Antibody Fv changes against a bacterial HMA domain-containing protein

The target, a bacterial HMA domain-containing protein: MRKLLLIINLLLIFGCNGNIEKTKIEIPSAQCGMCAITIEGALNKIDGVKKVLVDMDALKVTVAYDGEKTDVKSFELAISNAGYQANETLSNAEVYKTLPGCCKLPEDR

The starting Fv, with heavy (H:) and light (L:) chains each numbered sequentially: VH: EVQLVESGGGLVQPGGSLRLSCAASGFTFSRSIMTWVRQAPGKGLEWVSVIYSPDPTNYADSVKGRFTISRHNSKNTLFLQMNSLRAEDTAVYYCARARSYFAMDVWGQGTTVTVSS VL: DIQMTQSPSSLSASVGDRVTITCRASQSIGDYLNWYQQKPGKAPKLLIFAADVLHTGAPSRFSGSGSGTDFTLTISSLQPEDFATYYCQQFSPDGPSTFGQGTKLEIK

Predicted starting complex, target first:
Amino acid sequence: MRKLLLIINLLLIFGCNGNIEKTKIEIPSAQCGMCAITIEGALNKIDGVKKVLVDMDALKVTVAYDGEKTDVKSFELAISNAGYQANETLSNAEVYKTLPGCCKLPEDR
Amino acid sequence: EVQLVESGGGLVQPGGSLRLSCAASGFTFSRSIMTWVRQAPGKGLEWVSVIYSPDPTNYADSVKGRFTISRHNSKNTLFLQMNSLRAEDTAVYYCARARSYFAMDVWGQGTTVTVSS
Amino acid sequence: DIQMTQSPSSLSASVGDRVTITCRASQSIGDYLNWYQQKPGKAPKLLIFAADVLHTGAPSRFSGSGSGTDFTLTISSLQPEDFATYYCQQFSPDGPSTFGQGTKLEIK
């Protein structure tokens, strides 16, 4: 019975968790707690994203995701279209202009 | 080291006012979401208020219109102005930093407010 | 407002026991649920955030599970320092944050 449960658990782990990946994305233009909420919301809308952790001290976001459904480029694009730089992907300039002042770089305020 | 230190608690009569302060250190205060949470004697935790940066604020219904949360980013200080105090406002008041998922990962030691005739 | 109901309100357990505490939301909150531990006279401490992510520095015997409306905090092998009150906390972007009423865990 316990050996059978162990085999079943291994199969479930392989079948269910085989594509869960993690990545860290730099968000150097994020300035405030509102930025973190906006970025978290944008990423959580992506099918295949499981967890999003925004670190405003390090200016990075960690994303756990299903690699069969989505990829890092999708995250960079979603963050860019929310008005923030993501790794080497520059922010969408039109969206950036609409951000609250606290969410813009100090030189743009 | 990350620290939050509350002050300004005390004894006050019903209808009175009190201003709480929370001094923050060891993190980027201006980028942080700050909150107040209270706990009446022998009771559970009750969220009171939140302030984002810049100024979006929100309040529990029980304190709306009477309490005002504010912050001085350059002085790393969070405030709670409490007006029209009632006996049911008697509690230990904690300030806390909120991060992703609104998880409050740093708490102060609390300051006690007693509202009594 | 979203109501959070914890079960049980209190329980007694022995060192080494596996302990399970549940939290139910009155409507779906996804994984926006956090768990806190509080000892008498002390501020709460974050244990678990986002339903199942262990907070840095929290003991690995603590784990969380669930999504939607039903959430569980598990202590795999109870230690003397785990006797405390435990709170779940929800956050909804559209509404205020709320706590469950607490679960007091006492030594048997």

All structures here are modelled, and each effect on binding is a computed judgement of the interface, not a measurement.

Round 1. H:p.Met104Phe comes out ahead in the prediction and becomes the baseline. Neither side chain at this CDR-H3 position keeps contact with the target. Elsewhere, H:Thr28 gains hydrogen bonds to target Asp57, and H:Arg31 settles against target Leu59. The effect seems indirect, perhaps from firmer packing within the antibody.

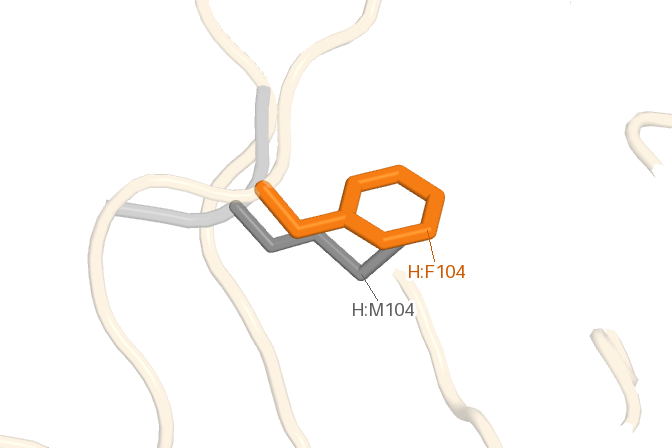
H:p.Met104Phe, with no target residue near enough to draw; close-ups show old side chains gray, new ones orange and target residues blue. The close-ups each come from a single predicted structure, whose polar contacts are dashed; the text counts only contacts that most of the models share.

Round 2. For H:p.Thr28Ile, in CDR-H1, the predicted effect is positive, and the change is kept. The backbone hydrogen bond to target Asp57 survives, while threonine's additional hydrogen bond gives way to isoleucine resting against that residue. A close fit apparently serves better here than a hydroxyl, which must compete with water.

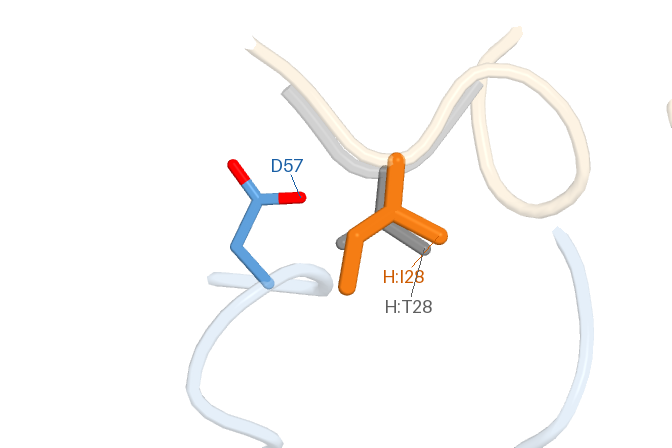
H:p.Thr28Ile beside target Asp57.

Round 3. H:p.Phe27Lys is strongly disfavored by the calculation. The phenylalanine only grazes target Asp57, and lysine makes no lasting contact. Yet the antibody repositions: H:Ile28 lets go of Asp57, and H:Arg31 loses its hydrogen bond to the target Met56 backbone. The ring probably supports the shape of CDR-H1 from within.

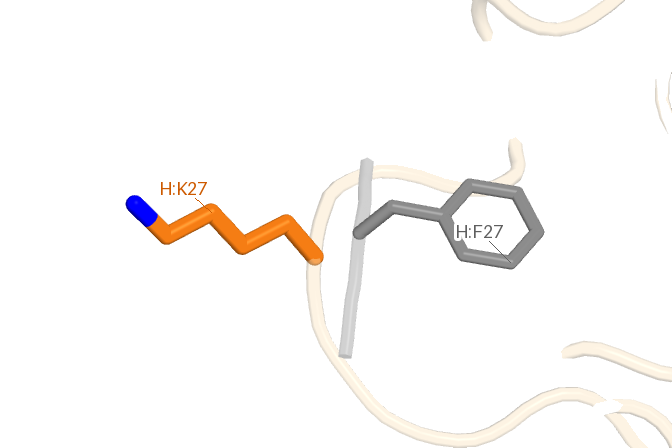
H:p.Phe27Lys, with the old binder overlaid on the new pose.

Round 4. H:p.Ser53Thr, in CDR-H2, falls behind in the prediction. Serine lightly brushes target Cys32, Gly33 and Cys102, whereas threonine presses against Cys102. The binding mode moves, and CDR-H1 loses its bonds to target Asp57 and Met56. The extra methyl may be too much for this tight spot.

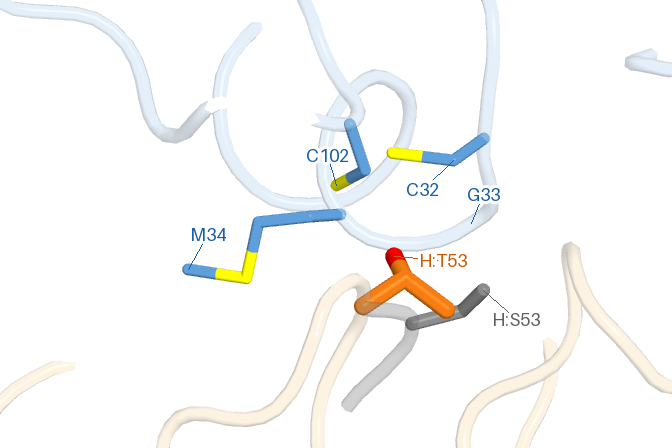
H:p.Ser53Thr among target Cys32, Gly33, Met34 and Cys102.

Round 5. The predicted effect of H:p.Tyr52Asn is negative. This CDR-H2 tyrosine lies against target Met34 and Ile37. Asparagine contacts target Gly33 and Met34 and hydrogen-bonds to their backbone, but misses Ile37. The new bonds seem a poor exchange for a ring covering hydrophobic helix side chains.

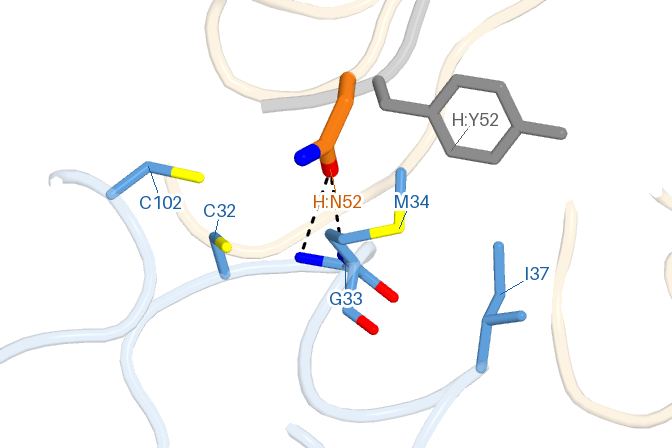
H:p.Tyr52Asn near target Gly33, Met34 and Ile37.

Round 6. The calculation disfavors H:p.Arg31Leu, in CDR-H1. Arginine hydrogen-bonds to the backbone of target Met56 and Asp57 and lies along Met56 and Leu59. Leucine keeps the backbone-to-backbone bond with target Gly33 and meets Cys32, but has no polar tip to reach that loop. The antibody shifts and H:Ile28 leaves Asp57, which a new salt bridge from H:Arg99 to Asp57 does not offset.

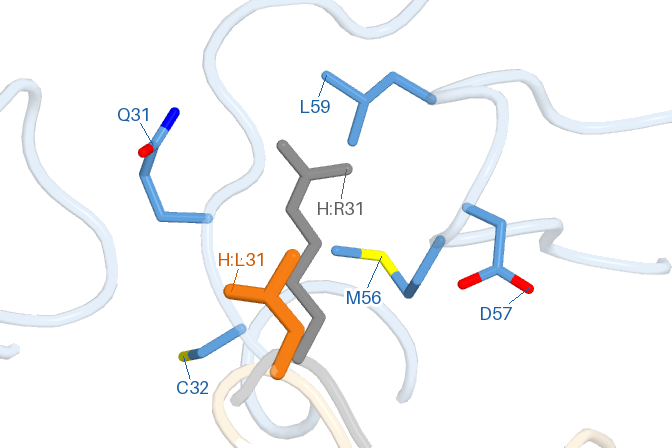
H:p.Arg31Leu with target Cys32, Met56, Asp57 and Leu59.

Round 7. H:p.Pro56Asn is favored by the calculation and joins the baseline. Both residues at this CDR-H2 position sit against target Met34, so the direct contact explains little. Nearby, H:Ser53 now nestles against target Cys102. Removing proline's backbone constraint may let the loop settle closer.

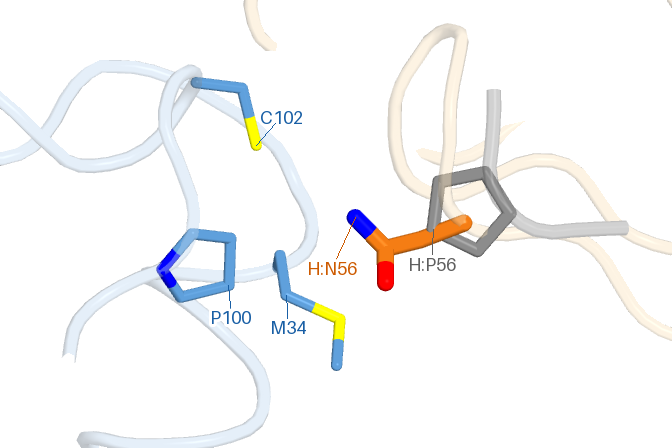
H:p.Pro56Asn near target Met34, Pro100 and Cys102.

Round 8. Together, H:p.Ile28Met and H:p.Arg31Thr come out behind in the prediction. Methionine loses target Asp57, and threonine meets only target Cys32, giving up arginine's hold on Gly33, Met56, Asp57 and Leu59. As the antibody moves, CDR-H2 also loses contacts with target Met34, Ile37 and Cys102. The result echoes round 6, but the cost cannot be divided between the changes.

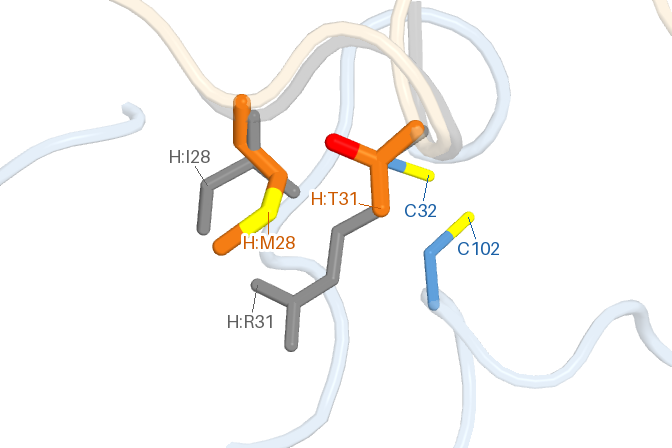
H:p.Arg31Thr and H:p.Ile28Met with target Cys32 and Cys102, the old binder overlaid on the new pose.

Round 9. Pairing H:p.Arg31Ser with L:p.Phe91Tyr has a negative predicted effect. The CDR-L3 tyrosine reaches target Ile37, where phenylalanine has no stable contact in this baseline. Serine, however, touches only target Cys32, and in the altered pose H:Ile28 leaves Asp57 and H:Tyr52 leaves Ile37. Losing arginine is a plausible cause, though the tyrosine is never tested alone.

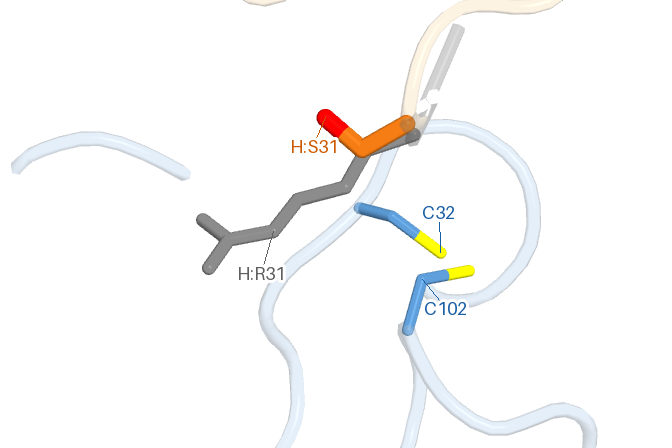
H:p.Arg31Ser with target Cys32 and Cys102, the old binder overlaid on the new pose.

Round 10. H:p.Tyr101Ser, in CDR-H3, lands far behind in the prediction. Tyrosine spans a target helix and strand, hydrogen-bonding to Asn44 and the Val52 backbone while lying against Lys51 and Val52. Serine retains only the backbone bond to target Glu40, and L:Tyr32 loses its own bond to Glu40. H:Ser100 picks up the Val52 backbone, but that apparently cannot replace the ring's bulk and reach.

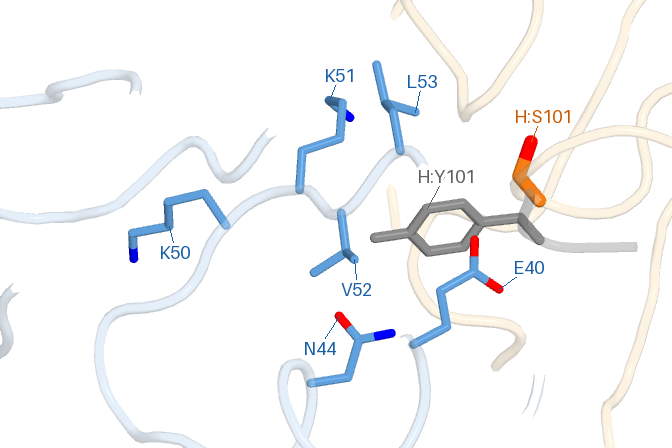
H:p.Tyr101Ser facing target Glu40, Asn44, Lys51 and Val52.

Round 11. L:p.Asp31Pro has a large negative predicted effect. This CDR-L1 aspartate forms a salt bridge with target Lys51, while proline merely skims target Asn44. The antibody reorients, and even the distant CDR-H1 bonds to target Asp57 and Met56 break. Both the lost charge and proline's restricted backbone could contribute.

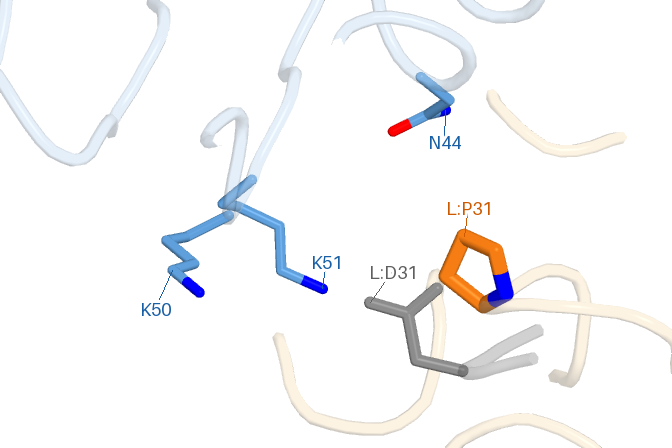
L:p.Asp31Pro near target Asn44, Lys50 and Lys51.

Round 12. L:p.Tyr32Asn, also in CDR-L1, is disfavored by the calculation. Tyrosine leans on target Glu40 and hydrogen-bonds to it and to Asn44; the shorter asparagine holds neither. H:Tyr101 also loses its bond to Asn44 and its packing against target Val52. With round 10, this suggests that the two tyrosines position each other.

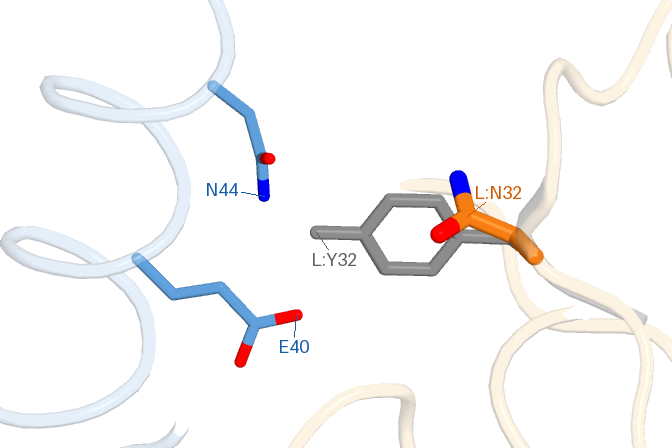
L:p.Tyr32Asn opposite target Glu40 and Asn44.

Round 13. H:p.Phe27Glu trails the baseline by a wide margin in the prediction. Glutamate has no lasting target contact, and the antibody moves, shedding the same CDR-H1 contacts with target Asp57 and Met56 as with lysine. Since opposite charges fare alike, loss of the ring is a likelier cause than repulsion from Asp57.

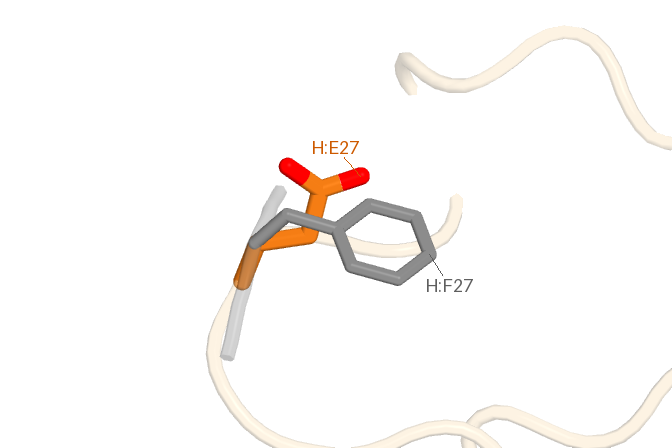
H:p.Phe27Glu, with the old binder overlaid on the new pose.

Round 14. The calculation heavily disfavors H:p.Phe27Pro. Proline also stays off the target, and the displaced CDR-H1 again releases target Asp57 and Met56, with H:Arg31 now bonding to the target Gln31 backbone. Even an uncharged replacement seems unable to supply the aromatic ring's support.

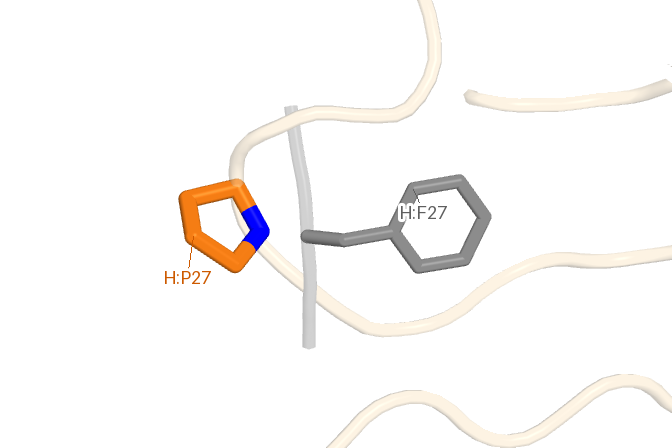
H:p.Phe27Pro, with the old binder overlaid on the new pose.

Round 15. For H:p.Tyr101Asp with L:p.Phe49Leu, the predicted effect is strongly negative. In the baseline, the tyrosine links target Glu40, Asn44, Lys51 and Val52, and the framework phenylalanine rests on target Leu53. The variant cannot be placed reliably, so its contacts are unknown. Removing the tyrosine and putting an acid near Glu40 could be enough, but the leucine's share is unresolved.

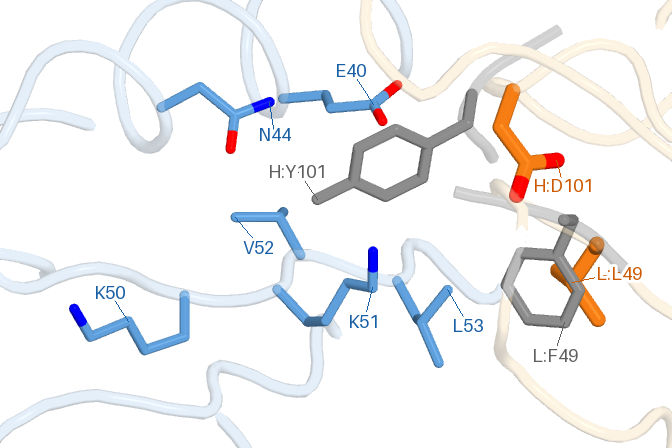
H:p.Tyr101Asp and L:p.Phe49Leu with target Glu40, Asn44, Lys51, Val52 and Leu53.

Round 16. H:p.Phe27Tyr with H:p.Ser100Tyr comes out ahead in the prediction, and both changes enter the baseline. H:Tyr27 preserves the ring and its glancing contact with target Asp57. In CDR-H3, serine touches target Leu53 and bonds to the Val54 backbone; H:Tyr100 gives up that bond and lies across both residues. H:Tyr101 also closes against target Glu40. Broader coverage of the strand may explain the gain, but neither change is isolated.

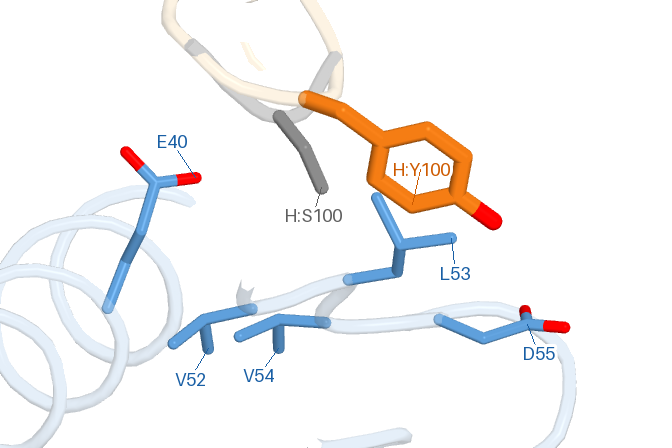
H:p.Ser100Tyr beside target Glu40, Leu53, Val54 and Asp55.

Round 17. H:p.Ser30Gly, in CDR-H1, is about level in the prediction, so the baseline keeps serine. Either residue only skirts target Gln31 and Cys32, and H:Ser53 loses its contact with Cys32 at no evident cost. This side chain appears to contribute little.

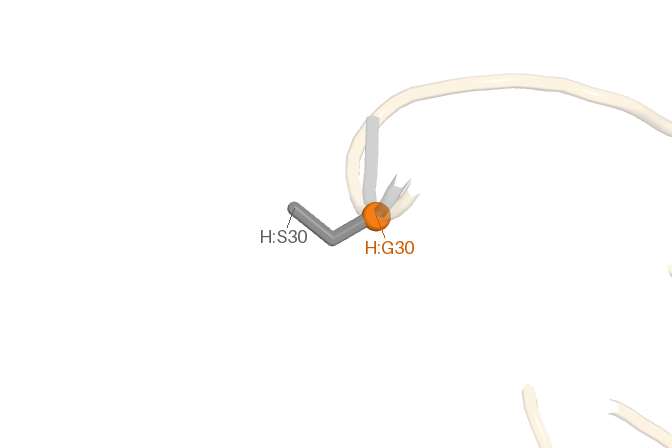
H:p.Ser30Gly, with no target residue near enough to draw.

The best design is the round 16 baseline, carrying H:p.Phe27Tyr, H:p.Thr28Ile, H:p.Pro56Asn, H:p.Ser100Tyr and H:p.Met104Phe. It is predicted to be far ahead of the start, with a confidently modelled interface.

Its sequence: VH: EVQLVESGGGLVQPGGSLRLSCAASGYIFSRSIMTWVRQAPGKGLEWVSVIYSPDNTNYADSVKGRFTISRHNSKNTLFLQMNSLRAEDTAVYYCARARYYFAFDVWGQGTTVTVSS VL: DIQMTQSPSSLSASVGDRVTITCRASQSIGDYLNWYQQKPGKAPKLLIFAADVLHTGAPSRFSGSGSGTDFTLTISSLQPEDFATYYCQQFSPDGPSTFGQGTKLEIK

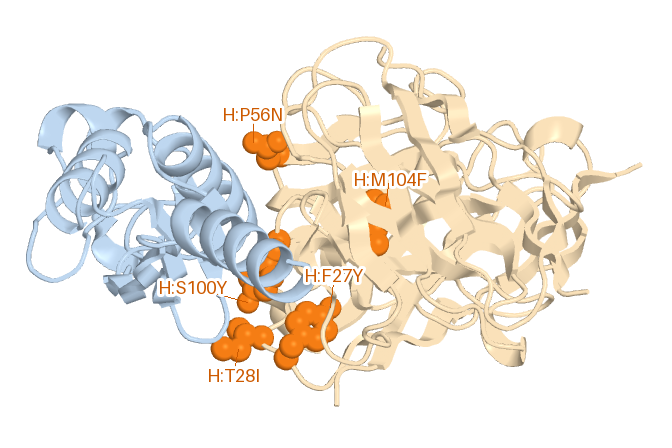
The final complex, with the target pale blue, the binder pale orange and side chains that differ from the start as orange spheres.

So what does this target want? The predictions favor large aromatics with hydrogen-bonding tips, H:Tyr101 and L:Tyr32, around target Glu40, Asn44 and Val52. They favor hydrophobic cover for target Met34 and Ile37, notably from H:Tyr52. Target Lys51 pairs with the acids L:Asp31 and L:Asp52, while H:Tyr100 and L:Phe49 cover target Leu53, although only L:Asp31 among these is changed alone.

At the target's Met56 and Asp57 loop, the calculations prefer the long hydrogen-bond donor H:Arg31, with H:Ile28 alongside. Behind the contacts, they favor an aromatic ring at H:27, phenylalanine at H:104, a small serine at H:53 and asparagine over proline at H:56.

The changes to avoid, by these predictions, are shrinking the contact tyrosines, replacing H:Arg31 with a shorter residue, putting proline at L:31, and putting a charge or proline at H:27. Watch the whole interface, too: many disfavored variants gain a hydrogen bond from H:Ser100 to target Glu40 while CDR-H1 slips off Asp57, so a new contact alone is no sign of better predicted binding.